A binder for this site on the Cupin 2 conserved barrel domain-containing protein from Mycobacteriales faces a mixed surface. Nonpolar side chains lie among basic and acidic ones, across several strands and their adjoining loops. Covering such a surface displaces water, and any charged or polar group buried along the way needs a new partner.

The target sequence is: MSRLIELWTGDDGQSHYAEREFDIPIQDALRVHATVTPAGGTYEWHTAPHRQYVITLTGTLRFTTRAGDKFVVTPGDVLLAHDTIGGGHRWELIDDQPWTRIYVELPQ

The starting binder, a nanobody, is: QLQLVESGGGLVQAGGSLRLSCTASGSGGDAGWFRQGPGKEREFVAYILAKDGSTYYADSVKGRFTISRDNAKNTLYLQMNSLKSEDTAVYYCAALSADDDDKGVWGKGTRVTVSS

Co-folded model of the target and the binder:
Amino acid sequence: MSRLIELWTGDDGQSHYAEREFDIPIQDALRVHATVTPAGGTYEWHTAPHRQYVITLTGTLRFTTRAGDKFVVTPGDVLLAHDTIGGGHRWELIDDQPWTRIYVELPQ
Amino acid sequence: QLQLVESGGGLVQAGGSLRLSCTASGSGGDAGWFRQGPGKEREFVAYILAKDGSTYYADSVKGRFTISRDNAKNTLYLQMNSLKSEDTAVYYCAALSADDDDKGVWGKGTRVTVSS
């Protein structure tokens, strides 16, 4: 069963995450694109560039928030990322597969 | 430094069970199991986070496999039930530090063969 994980900036200025009911409503999208990060890839602390879905097709990742919370994203998971300000998050591939994913940029 | 040794692999008939162990030689952190079947890429099987014990499973093994950890023994387990021929693979444990260290360590693997 695919998971939906929401990642947002709380009132404390830190990124928080929660698993949500898998419910993606009919809505407007601005842009769609795919990205591949080679195996072994990591990315240092950053915020989401905008509100977006990130749909993981391959790769297993560990996400870490600045506050130190961690969660794992696996193939088939959907991340709704909108921690566009604050401490942000980082991520790393934890298997030896590339991270292949689709971004769906959403209106604010 | 951190070293990982898997054990418990072997030959088993379909429908059978095996328990894999992975013993760490140092302070372990977040850890999991991956597998590589014949002619395939290595794939995610299960993962457990050190901080809160959260577990994650590949869809192909949910309900059949259980990951667990004994922190006192620095040992990670994979209980594999209702085994299928598709589960035939070399099983690897992998671990990351509990801190912000992103260095991954892999074991040498243990072979599991599921016969019909």
């Amino acid at each position: 069963m695919s998971r939906l994980i929401e990642l947002w900036t709380g009132d404390d200025g830190q990124s928080h995450y929660a698993e949500r009911e898998f419910d993606i409503p009919i809505q407007d999208a601005l842009r769609v694109h795919a990205t591949v990060t080679p195996a072994g890839g990591t990315y240092e602390w950053h915020t989401a560039p905008h509100r977006q879905y990130v749909i993981t097709l391959t790769g297993t990742l560990r996400f870490t928030t600045r506050a130190g919370d961690k969660f794992v994203v696996t193939p088939g998971d959907v991340l709704l990322a909108h921690d566009t300000i604050g401490g942000g998050h980082r991520w790393e591939l934890i298997d030896d597969q590339p991270w292949t994913r689709i971004y769906v940029e959403l209106p604010q | 430094q951190l070293q990982l040794v898997e054990s418990g692999g072997g030959l088993v008939q379909a429908g059978g069970s095996l328990r894999l162990s992975c013993t760490a030689s140092g302070s372990g952190g977040d850890a999991g199991w991956f597998r590589q079947g014949p002619g395939k890429e290595r794939e995610f099987v299960a993962y457990i986070l050190a901080k809160d014990g959260s577990t994650y499973y590949a869809d192909s093994v949910k309900g059949r496999f259980t990951i667990s950890r004994d922190n006192a023994k620095n040992t990670l387990y994979l209980q594999m039930n209702s085994l299928k021929s598709e589960d035939t693979a070399v099983y690897y444990c992998a671990a990351l530090s509990a801190d912000d260290d992103d260095k991954g360590v892999w074991g040498k693997g243990t072979r599991v063969t599921v016969s019909s």

All structures and binding outcomes described here come from computation rather than measurement. Residues are numbered sequentially along each chain, not by an antibody scheme. Each step makes one replacement in the best design so far, called the reference, and is compared with it.

## Step 1: L49E

Replacing the binder's L49, in CDR2, with glutamate is predicted to be damaging. The leucine rests against target K70 and V72, whereas the variant has no reliably modelled binding position. Although glutamate could in principle pair with the lysine, a nonpolar contact seems to suit this strand better. L49 stays.

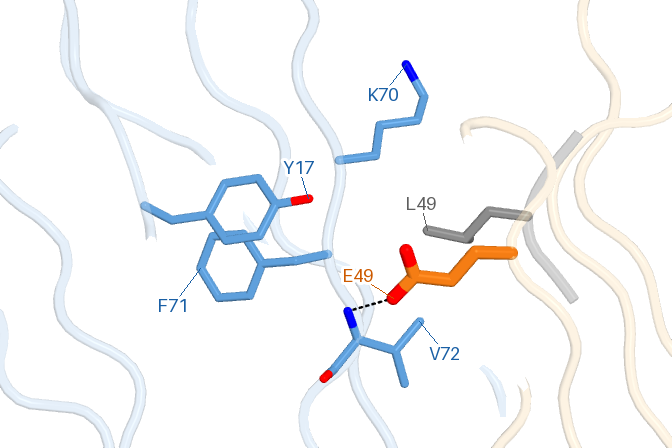
L49E near target Y17, K70, F71 and V72, with the old side chain gray, the new one orange and target residues blue. Throughout, dashed lines are the polar contacts of just the one model drawn; some don't hold up in repeat predictions, and the text doesn't count them.

## Step 2: S54K

With S54K, also in CDR2, predicted binding is much stronger. The serine has no lasting contact with the target, and the lysine only grazes target Y17 and E19. Elsewhere, binder D101 gains a salt bridge to target R62. Attraction between lysine and the acidic E19 may contribute, but so light a contact hardly explains so large a gain. S54K is carried forward.

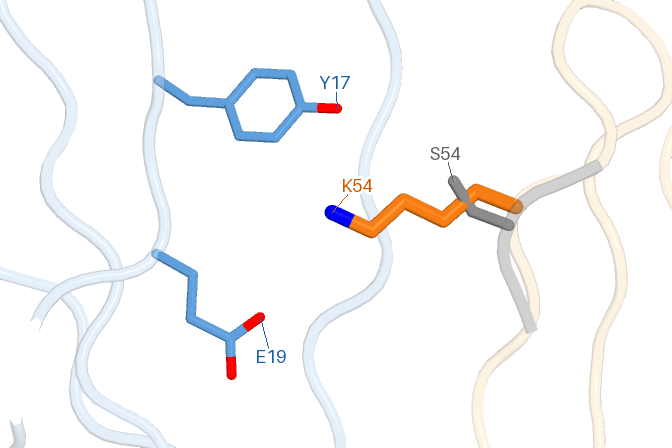
S54K beside target Y17 and E19.

## Step 3: G104Q

G104Q, late in CDR3, is predicted to be advantageous. Glycine makes no steady contact, while glutamine hydrogen-bonds to the backbone of target I94. Binder F34, E41 and R42 gain contacts along the same target loop, at I94, Q97 and D96 respectively. This firmer hold plausibly outweighs the losses: binder D30 and D101 give up salt bridges to target R62, and binder D59 leaves target M1. The reference becomes S54K/G104Q.

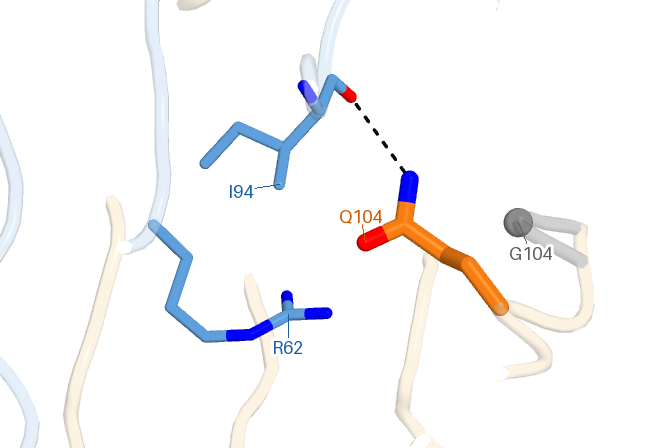
G104Q with target R62 and I94.

## Step 4: D101L

Predicted binding is much weaker with D101L, in the acidic stretch of CDR3. In the current reference, this aspartate forms a salt bridge with target K70. Leucine finds no steady partner, so the replacement probably sacrifices a charge pair without burying nonpolar surface in return. D101 is retained.

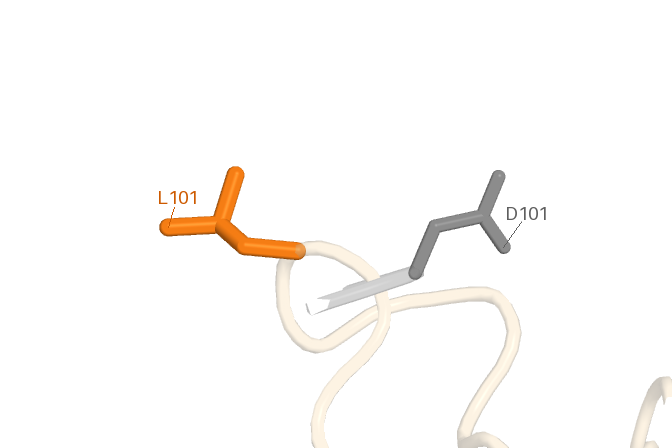
D101L, with the old binder superimposed on the new pose and no target residue near enough to draw.

## Step 5: Y56S

Y56S, just past the CDR2 loop, is predicted to be severely damaging. The tyrosine lies against target R3 and V72 and hydrogen-bonds to the V72 backbone. With serine, no dependable complex emerges. Serine keeps a hydroxyl but lacks the ring's reach and area, which suggests that the binder relies on a large side chain here. The reference is unchanged.

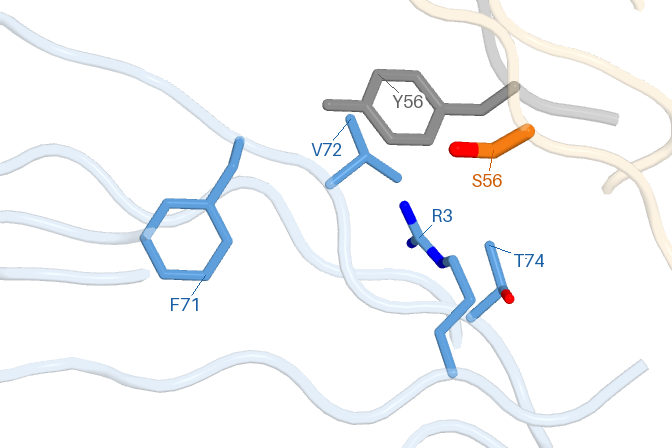
Y56S among target R3, F71, V72 and T74.

## Step 6: L49E

Made now in the S54K/G104Q reference, L49E leaves predicted binding much weaker. Leucine here contacts target K70, and the glutamate variant again cannot be placed with confidence. Lysine has a long hydrocarbon stem beneath its charge, and that stem may be what the leucine recognizes. The replacement is dropped.

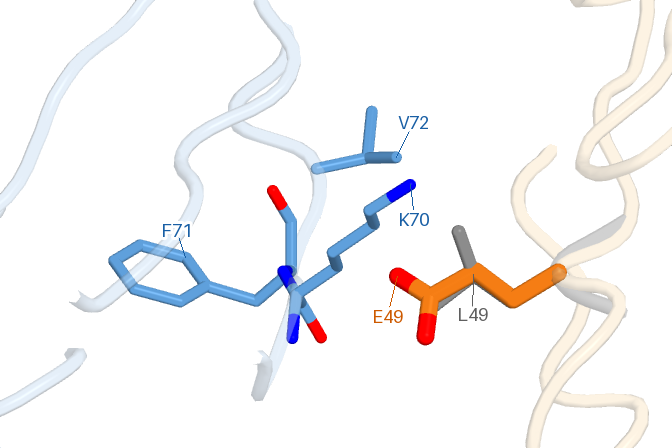
The L49E variant overlaid on the earlier design's pose, with target K70, F71 and V72.

## Step 7: Q104F

Phenylalanine in place of binder Q104 is predicted to be highly damaging. The ring sits against target I94 but cannot reproduce glutamine's hydrogen bond to that residue's backbone. Target K70 also loses its salt bridge with binder D30 and its contact with binder L49. Nonpolar packing appears to be a poor substitute for the directional bond, and Q104 remains.

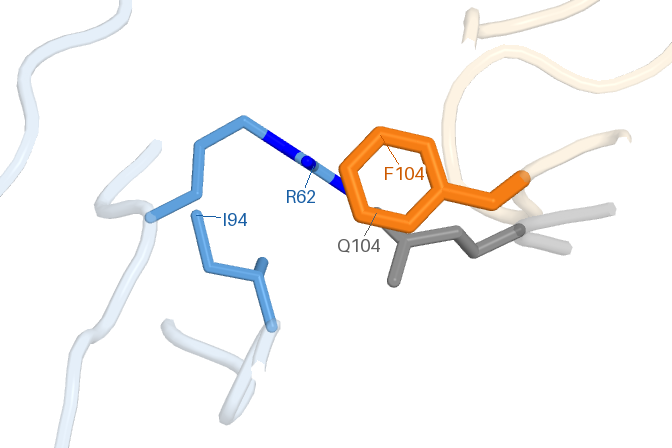
Q104F next to target R62 and I94.

## Step 8: Y47P

Y47P, on the binder strand leading into CDR2, makes predicted binding far weaker. The tyrosine hydrogen-bonds to target R62 while touching target V72 and I94, serving both the polar and nonpolar parts of the site. The proline variant yields no trustworthy arrangement. Proline removes both ring and hydroxyl and, lacking a backbone NH, may also distort the strand. Y47 is kept.

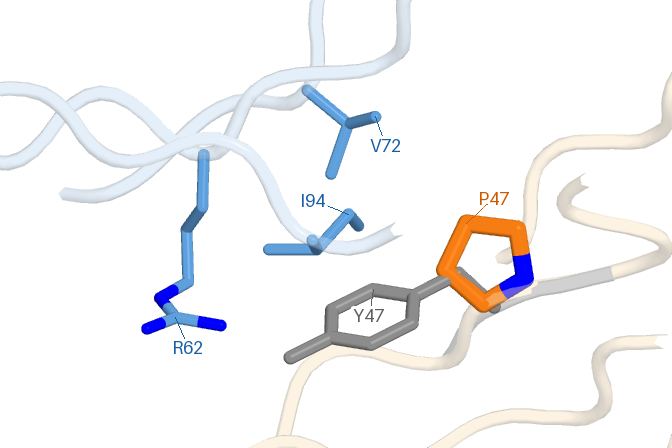
The Y47P variant placed on the earlier design's pose, with target R62, V72 and I94.

## Step 9: Q104N

Shortening binder Q104 to asparagine is predicted to be damaging. The hydrogen bond to the backbone of target I94 survives, and binder D30 gains a salt bridge to target R62. However, binder E41 loses its backbone hydrogen bond with target Q97, and binder D101 its salt bridge with target K70. The shorter amide may reach its partner only by shifting the surrounding interface. Glutamine stays.

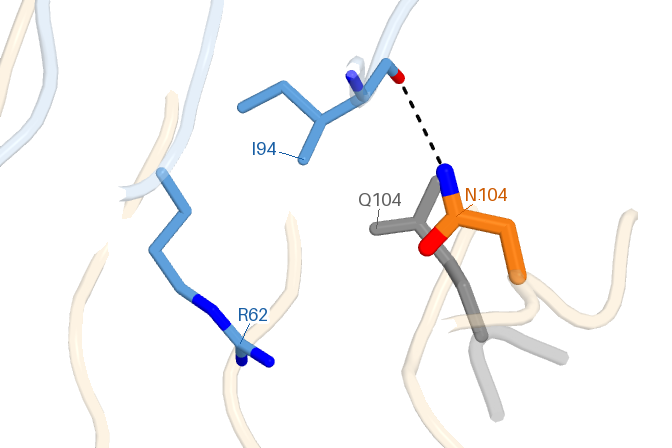
Q104N alongside target R62 and I94.

## Step 10: L96E

Predicted binding is weaker with L96E, near the start of CDR3. Leucine leans on target R62, whereas glutamate forms salt bridges with both R62 and target K70. Binder D30 also gains a bridge to R62, but binder D101 loses its bridge to K70. The new pairs may not repay the cost of stripping water from another carboxylate. The reference keeps L96.

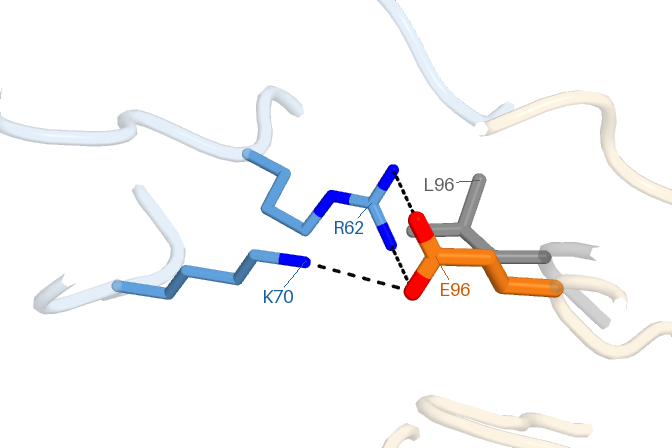
L96E with target R62 and K70.

## Step 11: Y47W

Enlarging binder Y47 to tryptophan is predicted to be very damaging. Tyrosine's hydrogen bond to target R62 and its packing with target V72 and I94 give way to an uncertain complex. An aromatic ring alone is apparently insufficient. Taken with the proline result, this suggests a need for tyrosine's particular shape, its hydroxyl, or both. Y47 stays.

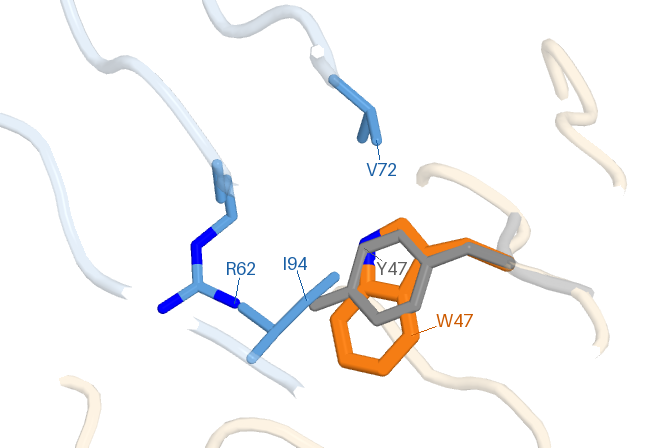
The Y47W variant superimposed on the earlier design's pose, with target R62, V72 and I94.

## Step 12: L49V

L49V is predicted to be tolerated, with binding about unchanged. Valine only brushes target K70, against which leucine rests, and binder Y56 loses its hydrogen bond to the backbone of target V72. Set beside the glutamate results, this implies that nonpolar character matters more here than exact length. With no gain, the reference retains leucine.

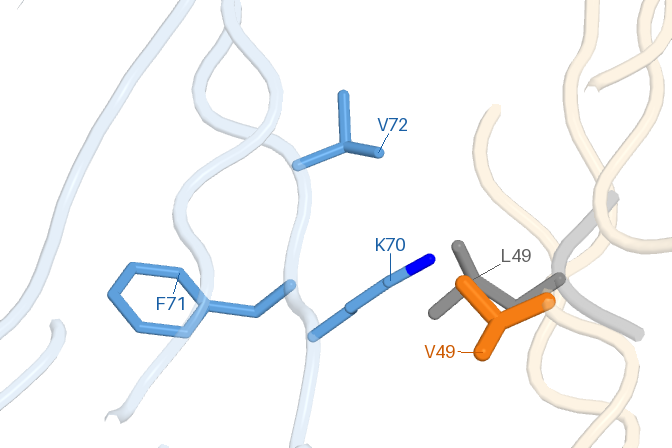
L49V near target K70, F71 and V72.

## Step 13: Y56W

Y56W gives stronger predicted binding. Tryptophan keeps the packing with target V72 and adds target F71, giving up tyrosine's contact with target R3 and its hydrogen bond to the V72 backbone. Binder K51 loses a salt bridge to target D69, while binder K54 no longer sits close to the like-charged R3. Broader nonpolar contact would explain both this result and that of serine, though reduced repulsion may help too. Y56W joins the reference.

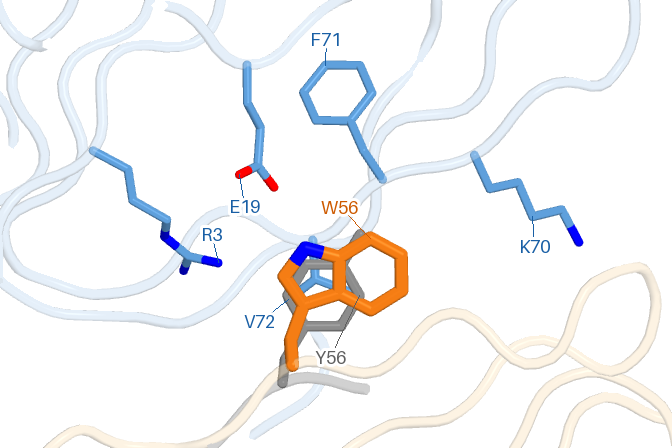
Y56W among target R3, E19, K70, F71 and V72.

## Step 14: Q104E

Q104E is predicted to be strongly damaging. In the current reference, glutamine hydrogen-bonds to target R62 as well as to the backbone of target I94. Glutamate scarcely reaches I94, and binder E41 and F44 lose contacts along target D95 to Q97. Despite its similar size, glutamate cannot donate a side-chain hydrogen bond, and its charge may be unwelcome beside this acidic loop. Q104 is retained.

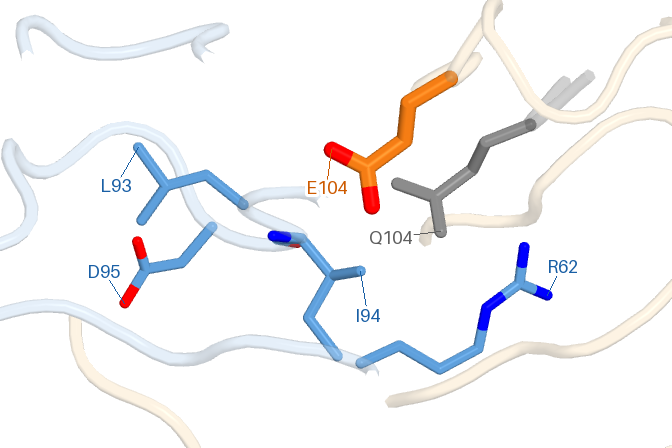
Q104E beside target R62, L93, I94 and D95.

## Step 15: L96D

With aspartate replacing binder L96, predicted binding is weaker. Packing against target R62 turns into a salt bridge, and binder D30 gains a bridge to the same arginine. As with glutamate, added charge pairs bring no net benefit, perhaps because the carboxylate is costly to bury in an already acidic CDR3. Leucine remains.

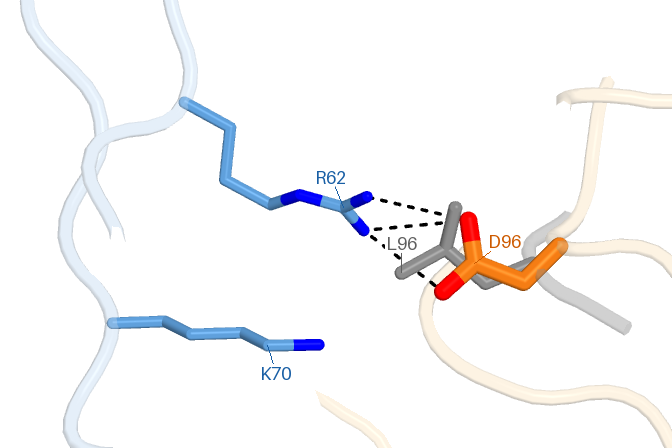
L96D near target R62 and K70.

## Step 16: L96F

L96F is predicted to be tolerated, leaving binding essentially level. Phenylalanine preserves the packing with target R62 and extends to target E92 and I94. Binder D30 and D101 gain polar contacts with R62, but binder E41 and F44 lose contacts along target D95 to Q97. These changes plausibly cancel, and the replacement is not carried forward.

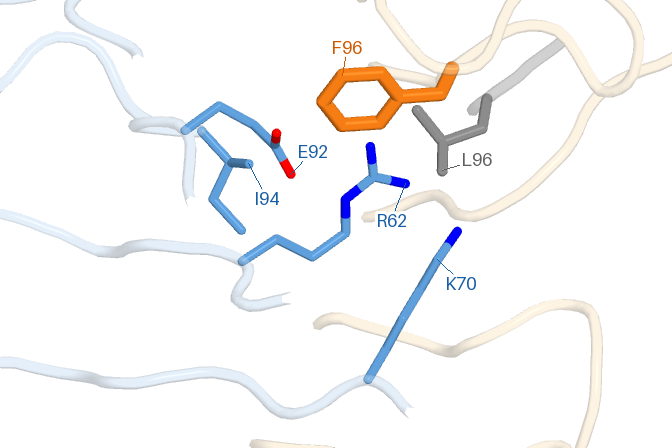
L96F with target R62, K70, E92 and I94.

## The resulting design

The best design overall is S54K/G104Q/Y56W. Its predicted binding is much stronger than that of the starting nanobody, and its interface is modelled with confidence.

Its sequence is: QLQLVESGGGLVQAGGSLRLSCTASGSGGDAGWFRQGPGKEREFVAYILAKDGKTWYADSVKGRFTISRDNAKNTLYLQMNSLKSEDTAVYYCAALSADDDDKQVWGKGTRVTVSS

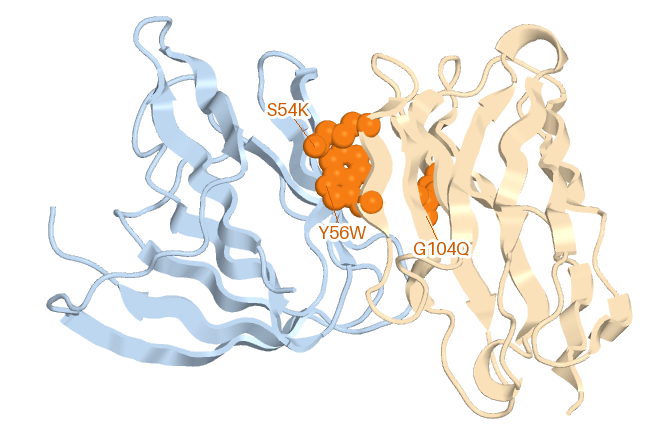
The final complex, with the target pale blue, the binder pale orange and side chains that differ from the start as orange spheres.

Over the target's strands, the predictions favor aromatic and nonpolar side chains. Binder position 47 prefers tyrosine, which spans target R62, V72 and I94, and position 56 prefers a broad ring over target F71 and V72. Leucine or valine suits binder position 49, and leucine or phenylalanine position 96, even though they face the target's basic K70 and R62.

Along the target loop from I94 to Q97, the models favor glutamine at binder position 104, with binder F34, E41, R42 and F44 supplying further contacts that no step tests directly. They also favor aspartate over leucine at binder position 101 and lysine over serine at 54, although neither shows a steady contact in the final complex.

The predictions argue against acids at binder positions 49, 96 and 104, a shorter amide or an aromatic ring at 104, serine at 56, and proline or tryptophan at 47. On this surface, a nearby positive charge is not reason enough to trade a nonpolar contact for a salt bridge.